Nanobody edits against ferrous iron transport protein A

This site posed a mixed chemical problem. A binder had to cover nonpolar side chains on helices and strands, satisfy the exposed backbone of a strand edge, and accommodate acidic and basic groups close by. The target was ferrous iron transport protein A from Candidatus Methanomassiliicoccus intestinalis, and the binder was a 125-residue nanobody. All structures and outcomes here were computed, with no measured affinity behind any of them.

Target sequence: MGDTMLLSMAESGENVEIKRISGKDETRRHLAGMGFIEGQRVTVISELAGGLILEIRGARIAIDRGMANRIVCE

Starting nanobody: QVQLVETGGGLVQAGGSLRLSCAASGRTISDYTIAWFRQAPGTEREFVALIWSSGGANYADSVKGRFVISRDNDKNMAYLQMNSLKSEDTAIYYCGANFVVFITGDYVTEEGFYWGQGTQVTVSS

Predicted structure:
């Protein structure tokens, strides 16, 4: 049993695996189109004033921390 | 889908101020990152400012210290207060919403946003 946490709780430098995304189907599909799907590994690079800079699939993006609260990782 | 309508544009003298409004409908904006971009003729949209759902803000270097982005989630509104306007600020200003923003270096890109129709700001000398 691995520890699960919200993506918003991950610290800089952590590499985590996405387990599920809560919320409405439209929101989940939008995030899935950007690579936020079960099994995808992401690395937290740094924090912004209200977002997280992530590395996913070799690209750097920022996600709103409010939305990161809907993404369960281990 | 979130729908966005910008208002508050117009003609203003250099050195003056203007406040843009972004009215959202269809969805509440409480979970969205809201951004302002602008586009002058013959150019691509360029990042101006964004405000995270939590209220933190980021600005393009060209507007830091002159523009202030804000939001009022209860009214489903976002705002751009523009001060000390310059002729170089003349553009169509667009309000956008997204949960994820793409970053290239220090530049926030236009990809993935839901956009309003835009509002014209013209700064005369």
């Amino acid at each position: 049993m691995g520890d699960t946490m919200l993506l918003s709780m991950a610290e800089s430098g952590e590499n985590v695996e996405i387990k599920r995304i809560s919320g409405k189907d439209e929101t989940r599909r939008h995030l899935a189109g950007m690579g936020f799907i079960e099994g995808q590994r992401v690395t937290v690079i740094s924090e912004l004033a209200g977002g997280l800079i992530l590395e996913i699939r070799g690209a750097r993006i920022a996600i709103d921390r409010g939305m990161a609260n809907r993404i369960v990782c281990e | 889908q979130v729908q966005l309508v910008e208002t508050g544009g117009g003609l203003v003298q250099a050195g003056g101020s203007l406040r843009l409004s972004c009215a959202a409908s269809g969805r509440t904006i409480s979970d969205y990152t809201i951004a302002w971009f602008r586009q002058a003729p013959g150019t691509e949209r360029e990042f101006v400012a964004l405000i995270w759902s939590s209220g933190g803000a980021n600005y393009a270097d060209s507007v830091k210290g002159r523009f202030v982005i804000s939001r009022d989630n209860d009214k489903n509104m976002a705002y751009l207060q523009m001060n000390s306007l310059k002729s170089e600020d003349t553009a169509i200003y667009y309000c956008g919403a997204n949960f994820v923003v793409f970053i290239t270096g220090d530049y926030v890109t236009e990809e993935g946003f839901y956009w309003g129709q835009g509002t014209q700001v013209t700064v005369s000398s």

Residues are numbered sequentially along each chain, without an antibody numbering scheme. In the starting model, the binder's CDR3 ran along a target strand, with F99 and V101 making backbone hydrogen bonds to the target's D64 and A62. In CDR2, W52 lay over target residues L48 to G51, and S53 hydrogen-bonded to D64. In CDR1, T33 also bonded to D64, while R27 and D31 formed salt bridges with the target's E26 and R70. Every edit below was made in the nanobody, and each mutant was compared with the parent, meaning the best design up to that point.

Mutant 1. Y32W+S54Y ranked about level with the parent and was not kept. In CDR1, tryptophan at 32 only grazed the target's D64, as tyrosine had. In CDR2, S54 had skimmed the target's A49 and G50, whereas the longer tyrosine packed against R65 and hydrogen-bonded to N69. The binder's N98 lost its hydrogen bond to the target's H30, and the new contacts brought no net predicted gain.

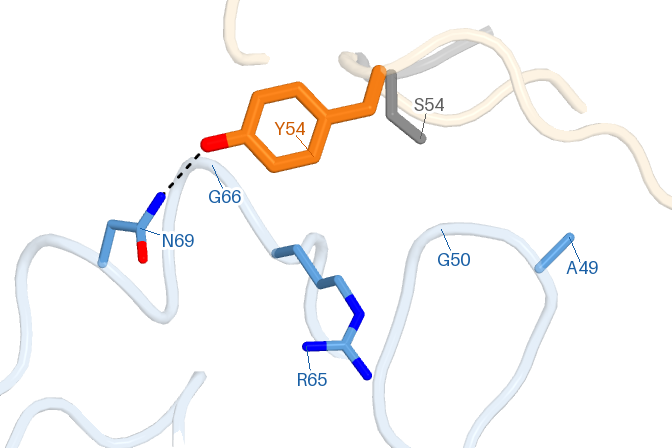
S54Y near target residues A49, G50, R65 and N69, with the old side chain in gray, the new one in orange and the target's residues in blue. Here and below, any dashes link polar atoms that lie close in one sampled model; a bond that most other predictions lack is treated as absent in the text.

Mutant 2. V101F came out far ahead in the prediction and became the parent. This CDR3 position kept both its backbone hydrogen bond and its packing with the target's A62, so the contact changes lay with its neighbours. The binder's F99 and V100 now reached the target's L31, and F102 reached A59, although V100 left I61 and N98 lost its bond to H30. The larger ring may have seated the whole loop better against the nonpolar surface.

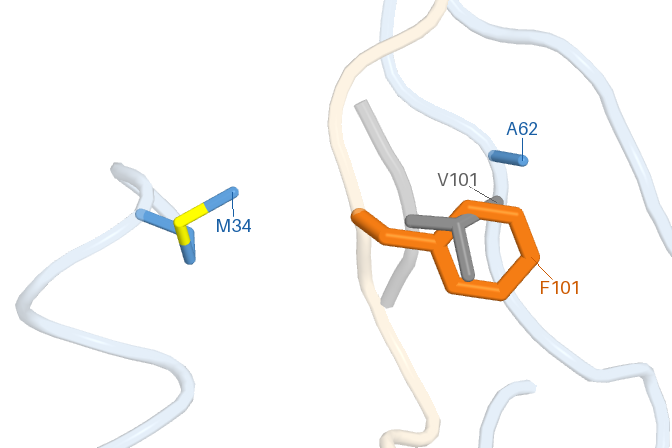
V101F beside target residues M34 and A62.

Mutant 3. F101I+I103L ranked worse, and the parent stood. Isoleucine at 101 preserved the contacts with the target's A62. Further along CDR3, I103 had packed against the target's R60 and A62 and made a backbone hydrogen bond to R60; leucine lay against I53 and I61 without that bond. The binder's V100 traded the target's L31 and F36 for I61, and F99 lost T27. This suggested a shifted loop, though neither edit could be blamed alone.

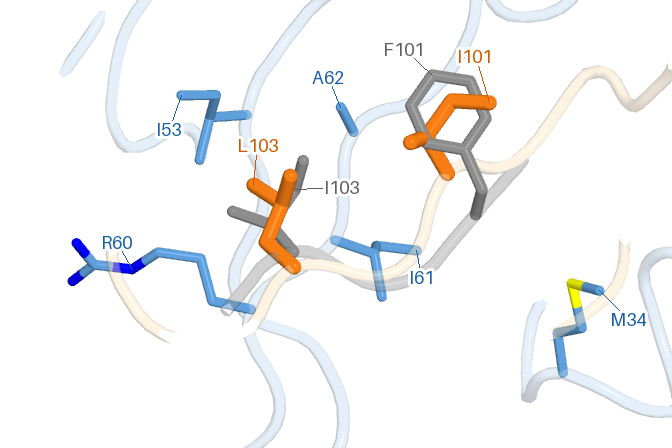
F101I and I103L with target residues M34, I53, R60, I61 and A62.

Mutant 4. F99L was predicted to weaken binding greatly and was dropped. The CDR3 phenylalanine had touched four helical residues of the target: T27, H30, L31 and M67. Leucine kept the backbone hydrogen bond to D64 but packed only against M67. It was still hydrophobic, so the loss probably reflected the reach and flat shape of the ring. The binder's N98 regained its bond to H30 without rescuing the mutant.

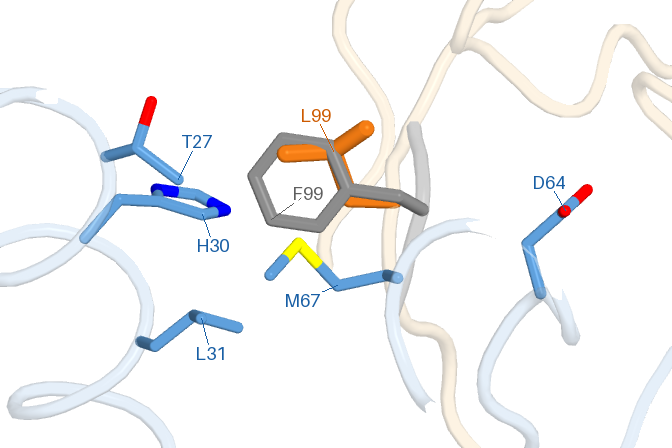
F99L among target residues T27, H30, L31, D64 and M67.

Mutant 5. S53L fell behind the parent in the prediction. The CDR2 serine had hydrogen-bonded to the target's D64 through both backbone and side chain. Leucine retained the backbone bond but set a hydrocarbon group against the aspartate. Depriving a carboxylate of a hydrogen-bond donor was the likely cost, and small gains elsewhere, such as the binder's W52 touching the target's A49, did not cover it.

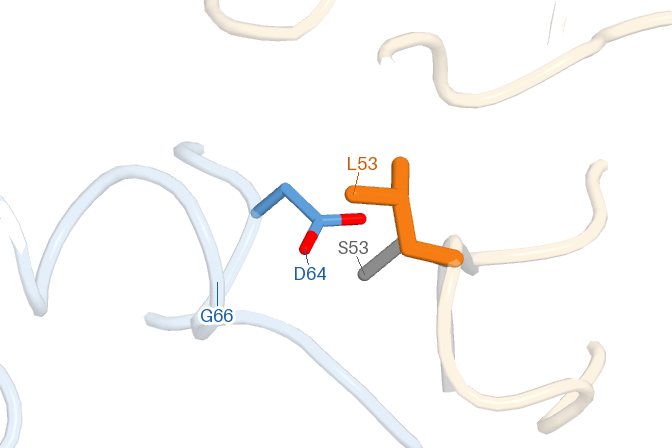
S53L next to target residues D64 and G66.

Mutant 6. S53D was predicted to be harmful and was discarded. Both of the serine's hydrogen bonds to the target's D64 disappeared. Aspartate found a bond to the target backbone at G66, but it also pressed a negative charge against D64. Polarity alone was apparently insufficient here, since serine could donate a hydrogen bond to that carboxylate and a charged aspartate could not.

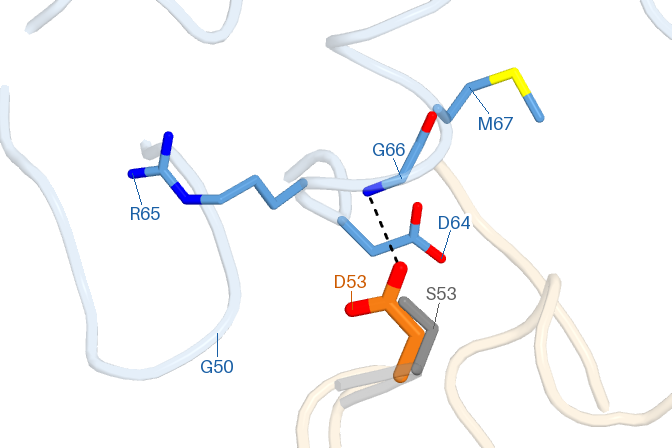
S53D with target residues G50, D64, R65, G66 and M67.

Mutant 7. W52K ranked far worse and was set aside. The CDR2 tryptophan had covered the target's L48, G50, G51 and D64, where the glycines left room for a broad ring to approach the backbone. The lysine mutant could not be placed on the target with confidence, so its contacts could not be read. A flexible, charged chain was presumably a poor substitute for that flat surface, even with an aspartate nearby.

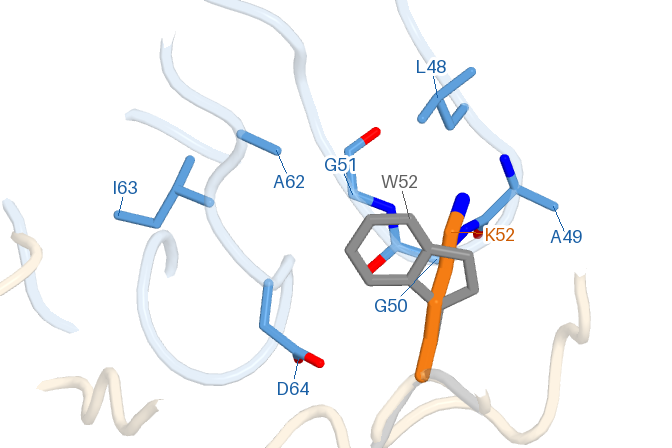
W52K laid onto the parent's pose, near target residues L48, G50, G51 and D64.

Mutant 8. W52F+F99P came out behind in the prediction, leaving the parent unchanged. Phenylalanine at 52 touched the same target residues as tryptophan. Proline at 99 kept a backbone hydrogen bond with the target's D64 and packing against M67, but gave up T27, H30 and L31. The contacts pointed toward position 99 as the trouble, though the pair could not show whether W52F was harmless alone.

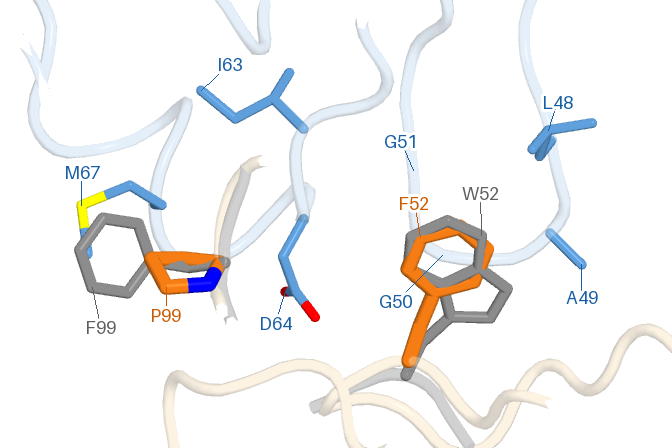
W52F and F99P with target residues L48, G50, G51, D64 and M67.

Mutant 9. F99R ranked worse than the parent and was not retained. Arginine also held the target's D64 backbone and M67 while losing T27, H30 and L31, and it brought a positive charge close to the target's R70. Lost packing and repulsion could both have contributed. The binder's R27 no longer sat near the target's like-charged K24, but the contacts did not clearly explain why arginine cost less than leucine.

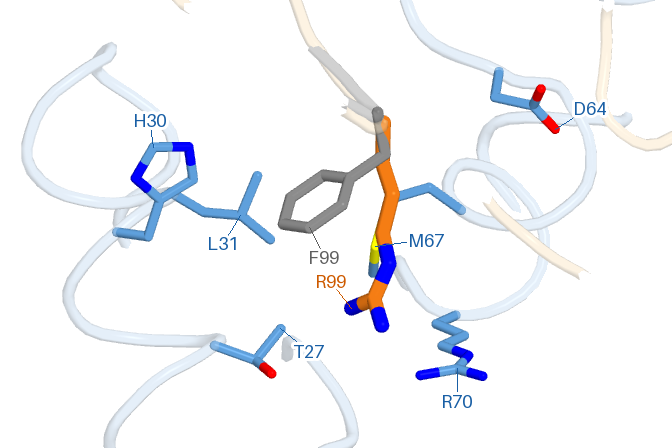
F99R among target residues T27, H30, L31, M67 and R70.

Mutant 10. D31E was predicted to be harmless but no improvement, so the parent stayed. Glutamate preserved this CDR1 position's salt bridge to the target's R70, and its longer chain added packing against M67. The binder's R27 again moved away from the target's K24. Either acid seemed able to serve R70, probably because a flexible arginine could accommodate the difference in length.

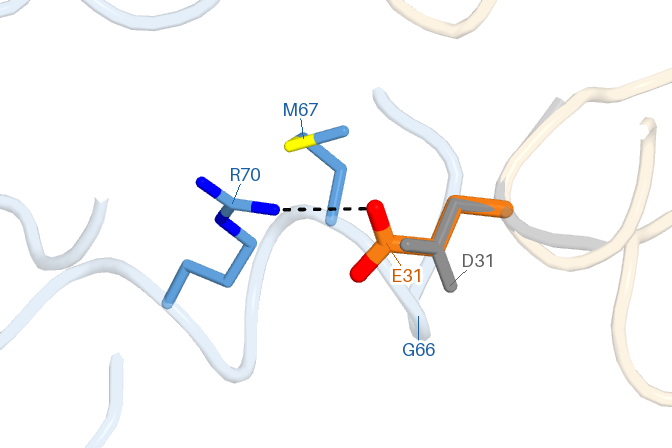
D31E beside target residues G66, M67 and R70.

Mutant 11. I103L+F113W was predicted to strengthen binding and became the parent. With F101 in place, leucine at 103 kept the backbone bond to the target's R60 and the packing against R60 and A62, while adding I53 and I61. Position 113, also in CDR3, made no lasting target contact with either ring. The broader leucine packing was a plausible source of the gain, but an indirect effect of tryptophan on the loop could not be excluded.

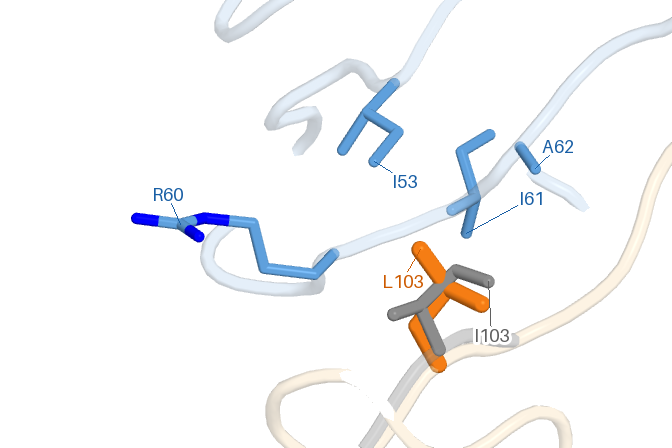
I103L against target residues I53, R60, I61 and A62.

Mutant 12. T33K+F99W fell far behind in the prediction and was dropped. In the parent, the CDR1 threonine hydrogen-bonded to the target's D64, and F99 lay among T27, H30, L31 and M67. The mutant yielded no reliable binding pose. Both replacements were larger and might have crowded the area around D64, but their separate effects remained unknown.

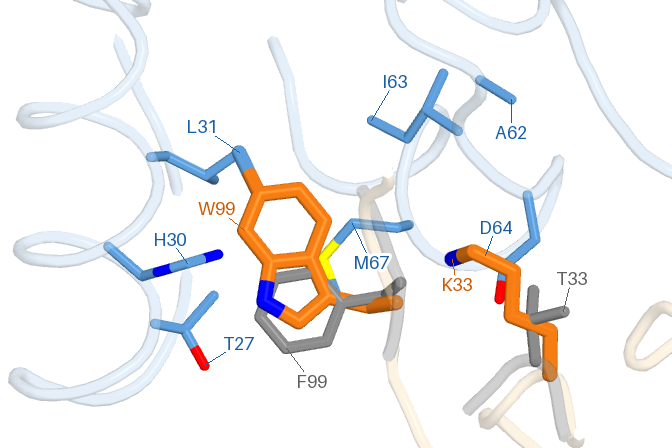
T33K and F99W with target residues T27, H30, L31, D64 and M67.

Mutant 13. F101Y+L103Y ranked worse, and neither edit was kept. Tyrosine at 101 made the same contacts with the target's A62 as phenylalanine. Tyrosine at 103 kept the backbone bond to R60 and packing against I53 and A62, and it reached L48, but it no longer packed against R60 or I61. New contacts from the binder's D31 and T33 did not compensate. A poorer fit at 103 or the added hydroxyl groups could have been responsible.

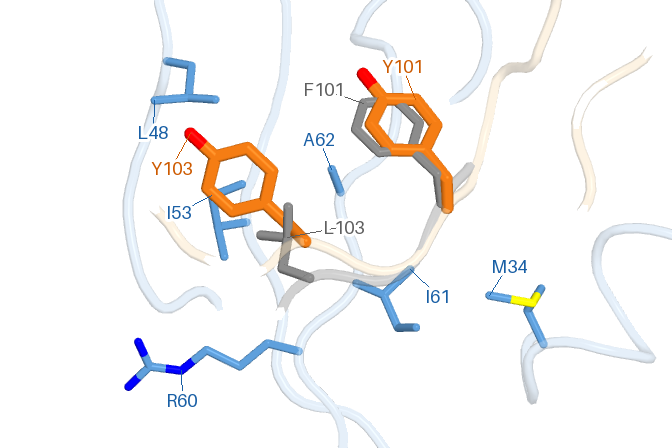
F101Y and L103Y with target residues L48, I53, R60, I61 and A62.

Mutant 14. F99G was predicted to be very harmful and was discarded. Glycine retained the backbone hydrogen bond with the target's D64 and none of the ring's packing. The binder's V100 also lost packing against the target's H30 and F36, and R27 lost its salt bridge to E26. A few contacts formed elsewhere, including the binder's Y32 against the target's M67. Removing the ring seemed to disturb the interface well beyond its own position.

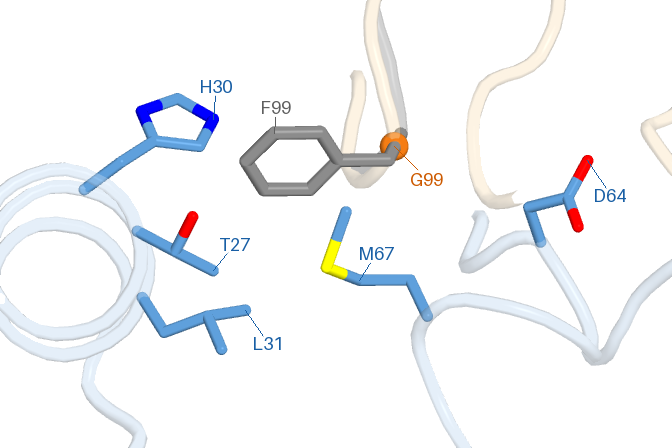
F99G among target residues T27, H30, L31, D64 and M67.

Mutant 15. N98Q came out ahead in the prediction and became the parent. The CDR3 asparagine had made only marginal contact with the target's H30, whereas glutamine hydrogen-bonded to it, and the binder's V100 stopped packing against that histidine. Asparagine had formed this bond in some earlier designs, including ones that ranked worse. The extra methylene may have let the amide reach H30 while the rest of the loop stayed well seated.

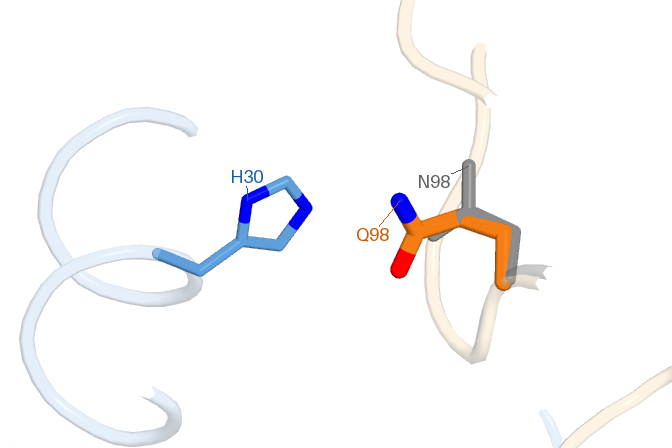
N98Q beside target residue H30.

Mutant 16. G112K was predicted to weaken binding and was not carried forward. The CDR3 glycine had no persistent contact with the target, and lysine merely brushed the target's M34. These contacts did not explain the loss. Glycine may have allowed a backbone shape that the loop needed.

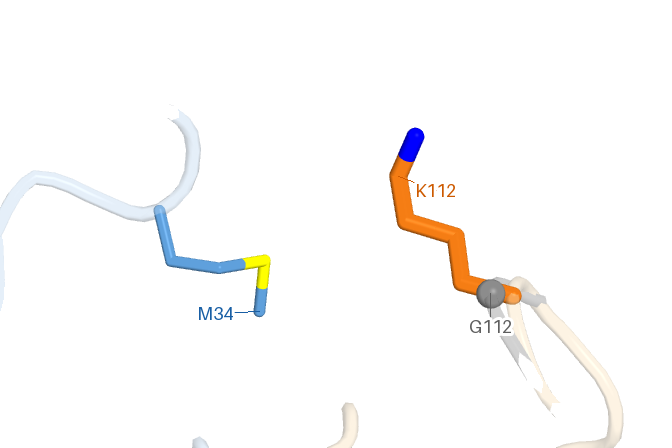
G112K near target residue M34.

Mutant 17. S53D, tried on the newer parent, again ranked worse. This time the backbone hydrogen bond to the target's D64 survived, but the serine's side-chain bond was still replaced by a close approach of two negative charges. The binder's W52 added contact with the target's A49 to no avail. The repeat supported a mismatch in side-chain chemistry as the cause.

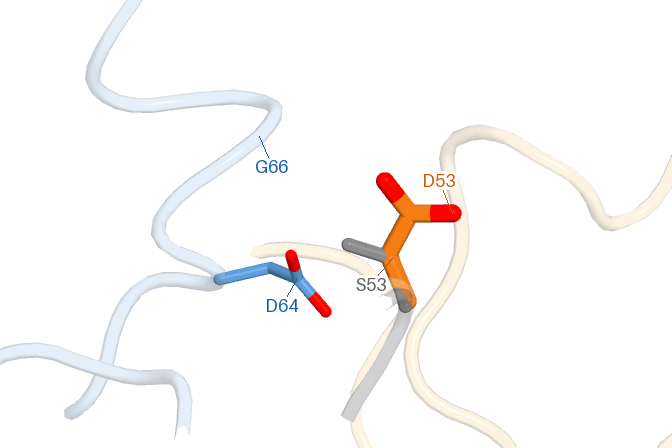
S53D next to target residues D64 and G66.

Mutant 18. D31G+L103F came out behind in the prediction, and the parent stood. Glycine at 31 removed the salt bridge to the target's R70 and offered no lasting contact in return. Phenylalanine at 103 kept the backbone bond to the target's R60 but packed only against I53, losing R60, I61 and A62. Either loss could have mattered, and the larger side chain at 103 had again covered less of that strand.

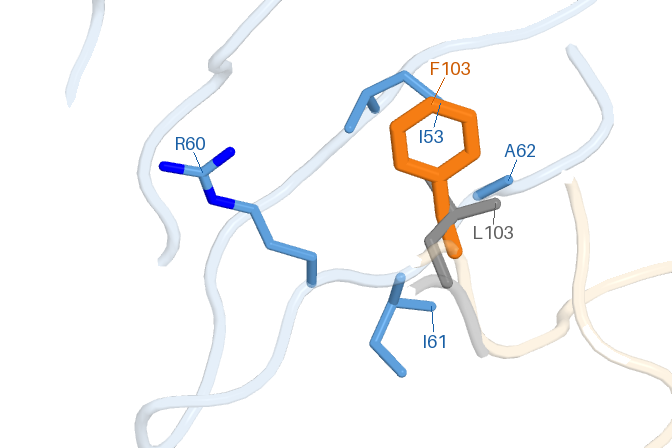
L103F with target residues I53, R60, I61 and A62.

Mutant 19. F99L ranked far worse on this parent too and was dropped. As before, leucine kept the backbone bond to the target's D64 and packing against M67, but missed T27, H30 and L31. The gains made elsewhere in CDR3 had apparently not reduced the dependence on this ring.

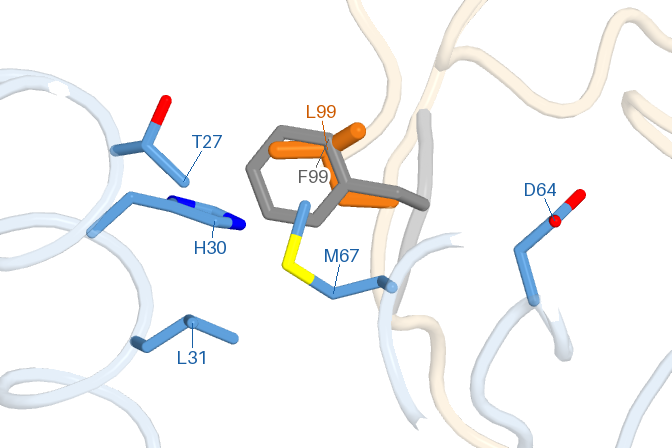
F99L among target residues T27, H30, L31, D64 and M67.

The best design overall was mutant 15, carrying N98Q+V101F+I103L+F113W, all in CDR3. It ranked far better than the starting nanobody, and its interface was predicted with confidence.

Final nanobody: QVQLVETGGGLVQAGGSLRLSCAASGRTISDYTIAWFRQAPGTEREFVALIWSSGGANYADSVKGRFVISRDNDKNMAYLQMNSLKSEDTAIYYCGAQFVFFLTGDYVTEEGWYWGQGTQVTVSS

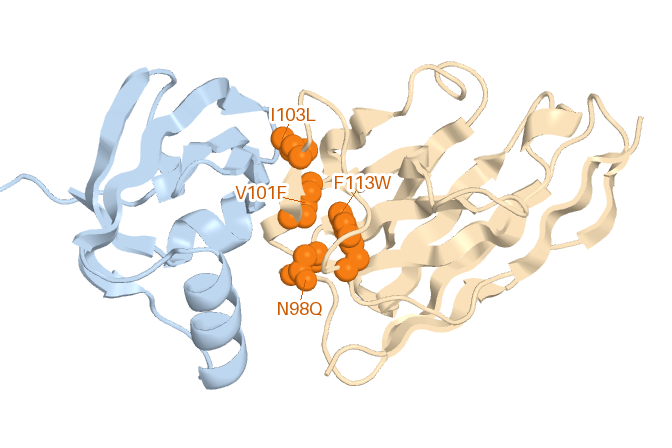
The whole final complex, with the target in pale blue, the binder in pale orange and the side chains that differ from the start as orange spheres.

The predictions favored a CDR3 whose backbone paired with the target's D64, A62 and R60 through binder positions 99, 101 and 103, with well-fitted nonpolar side chains along that stretch. Phenylalanine was preferred at 99, against the target's T27, H30, L31 and M67, and at 101, over A62. The binder's V100 and F102, never varied, covered the nonpolar patch around the target's M34 and I61. Leucine at 103 fitted the target's I53 and R60 to A62, although its benefit was seen only together with W113. In CDR2, the models favored a broad aromatic ring at 52 over the target's L48, G50 and G51.

Among the polar contacts, the predictions favored glutamine at binder position 98 for the target's H30 and a small hydrogen-bond donor at 53 for D64, with T33 retained beside it. Either acid at 31 suited the target's R70. They argued against any of the tested replacements for F99, leucine or a negative charge at 53, and lysine at 52 or 112. Aromatic rings at 103 also fared poorly, though only in paired edits.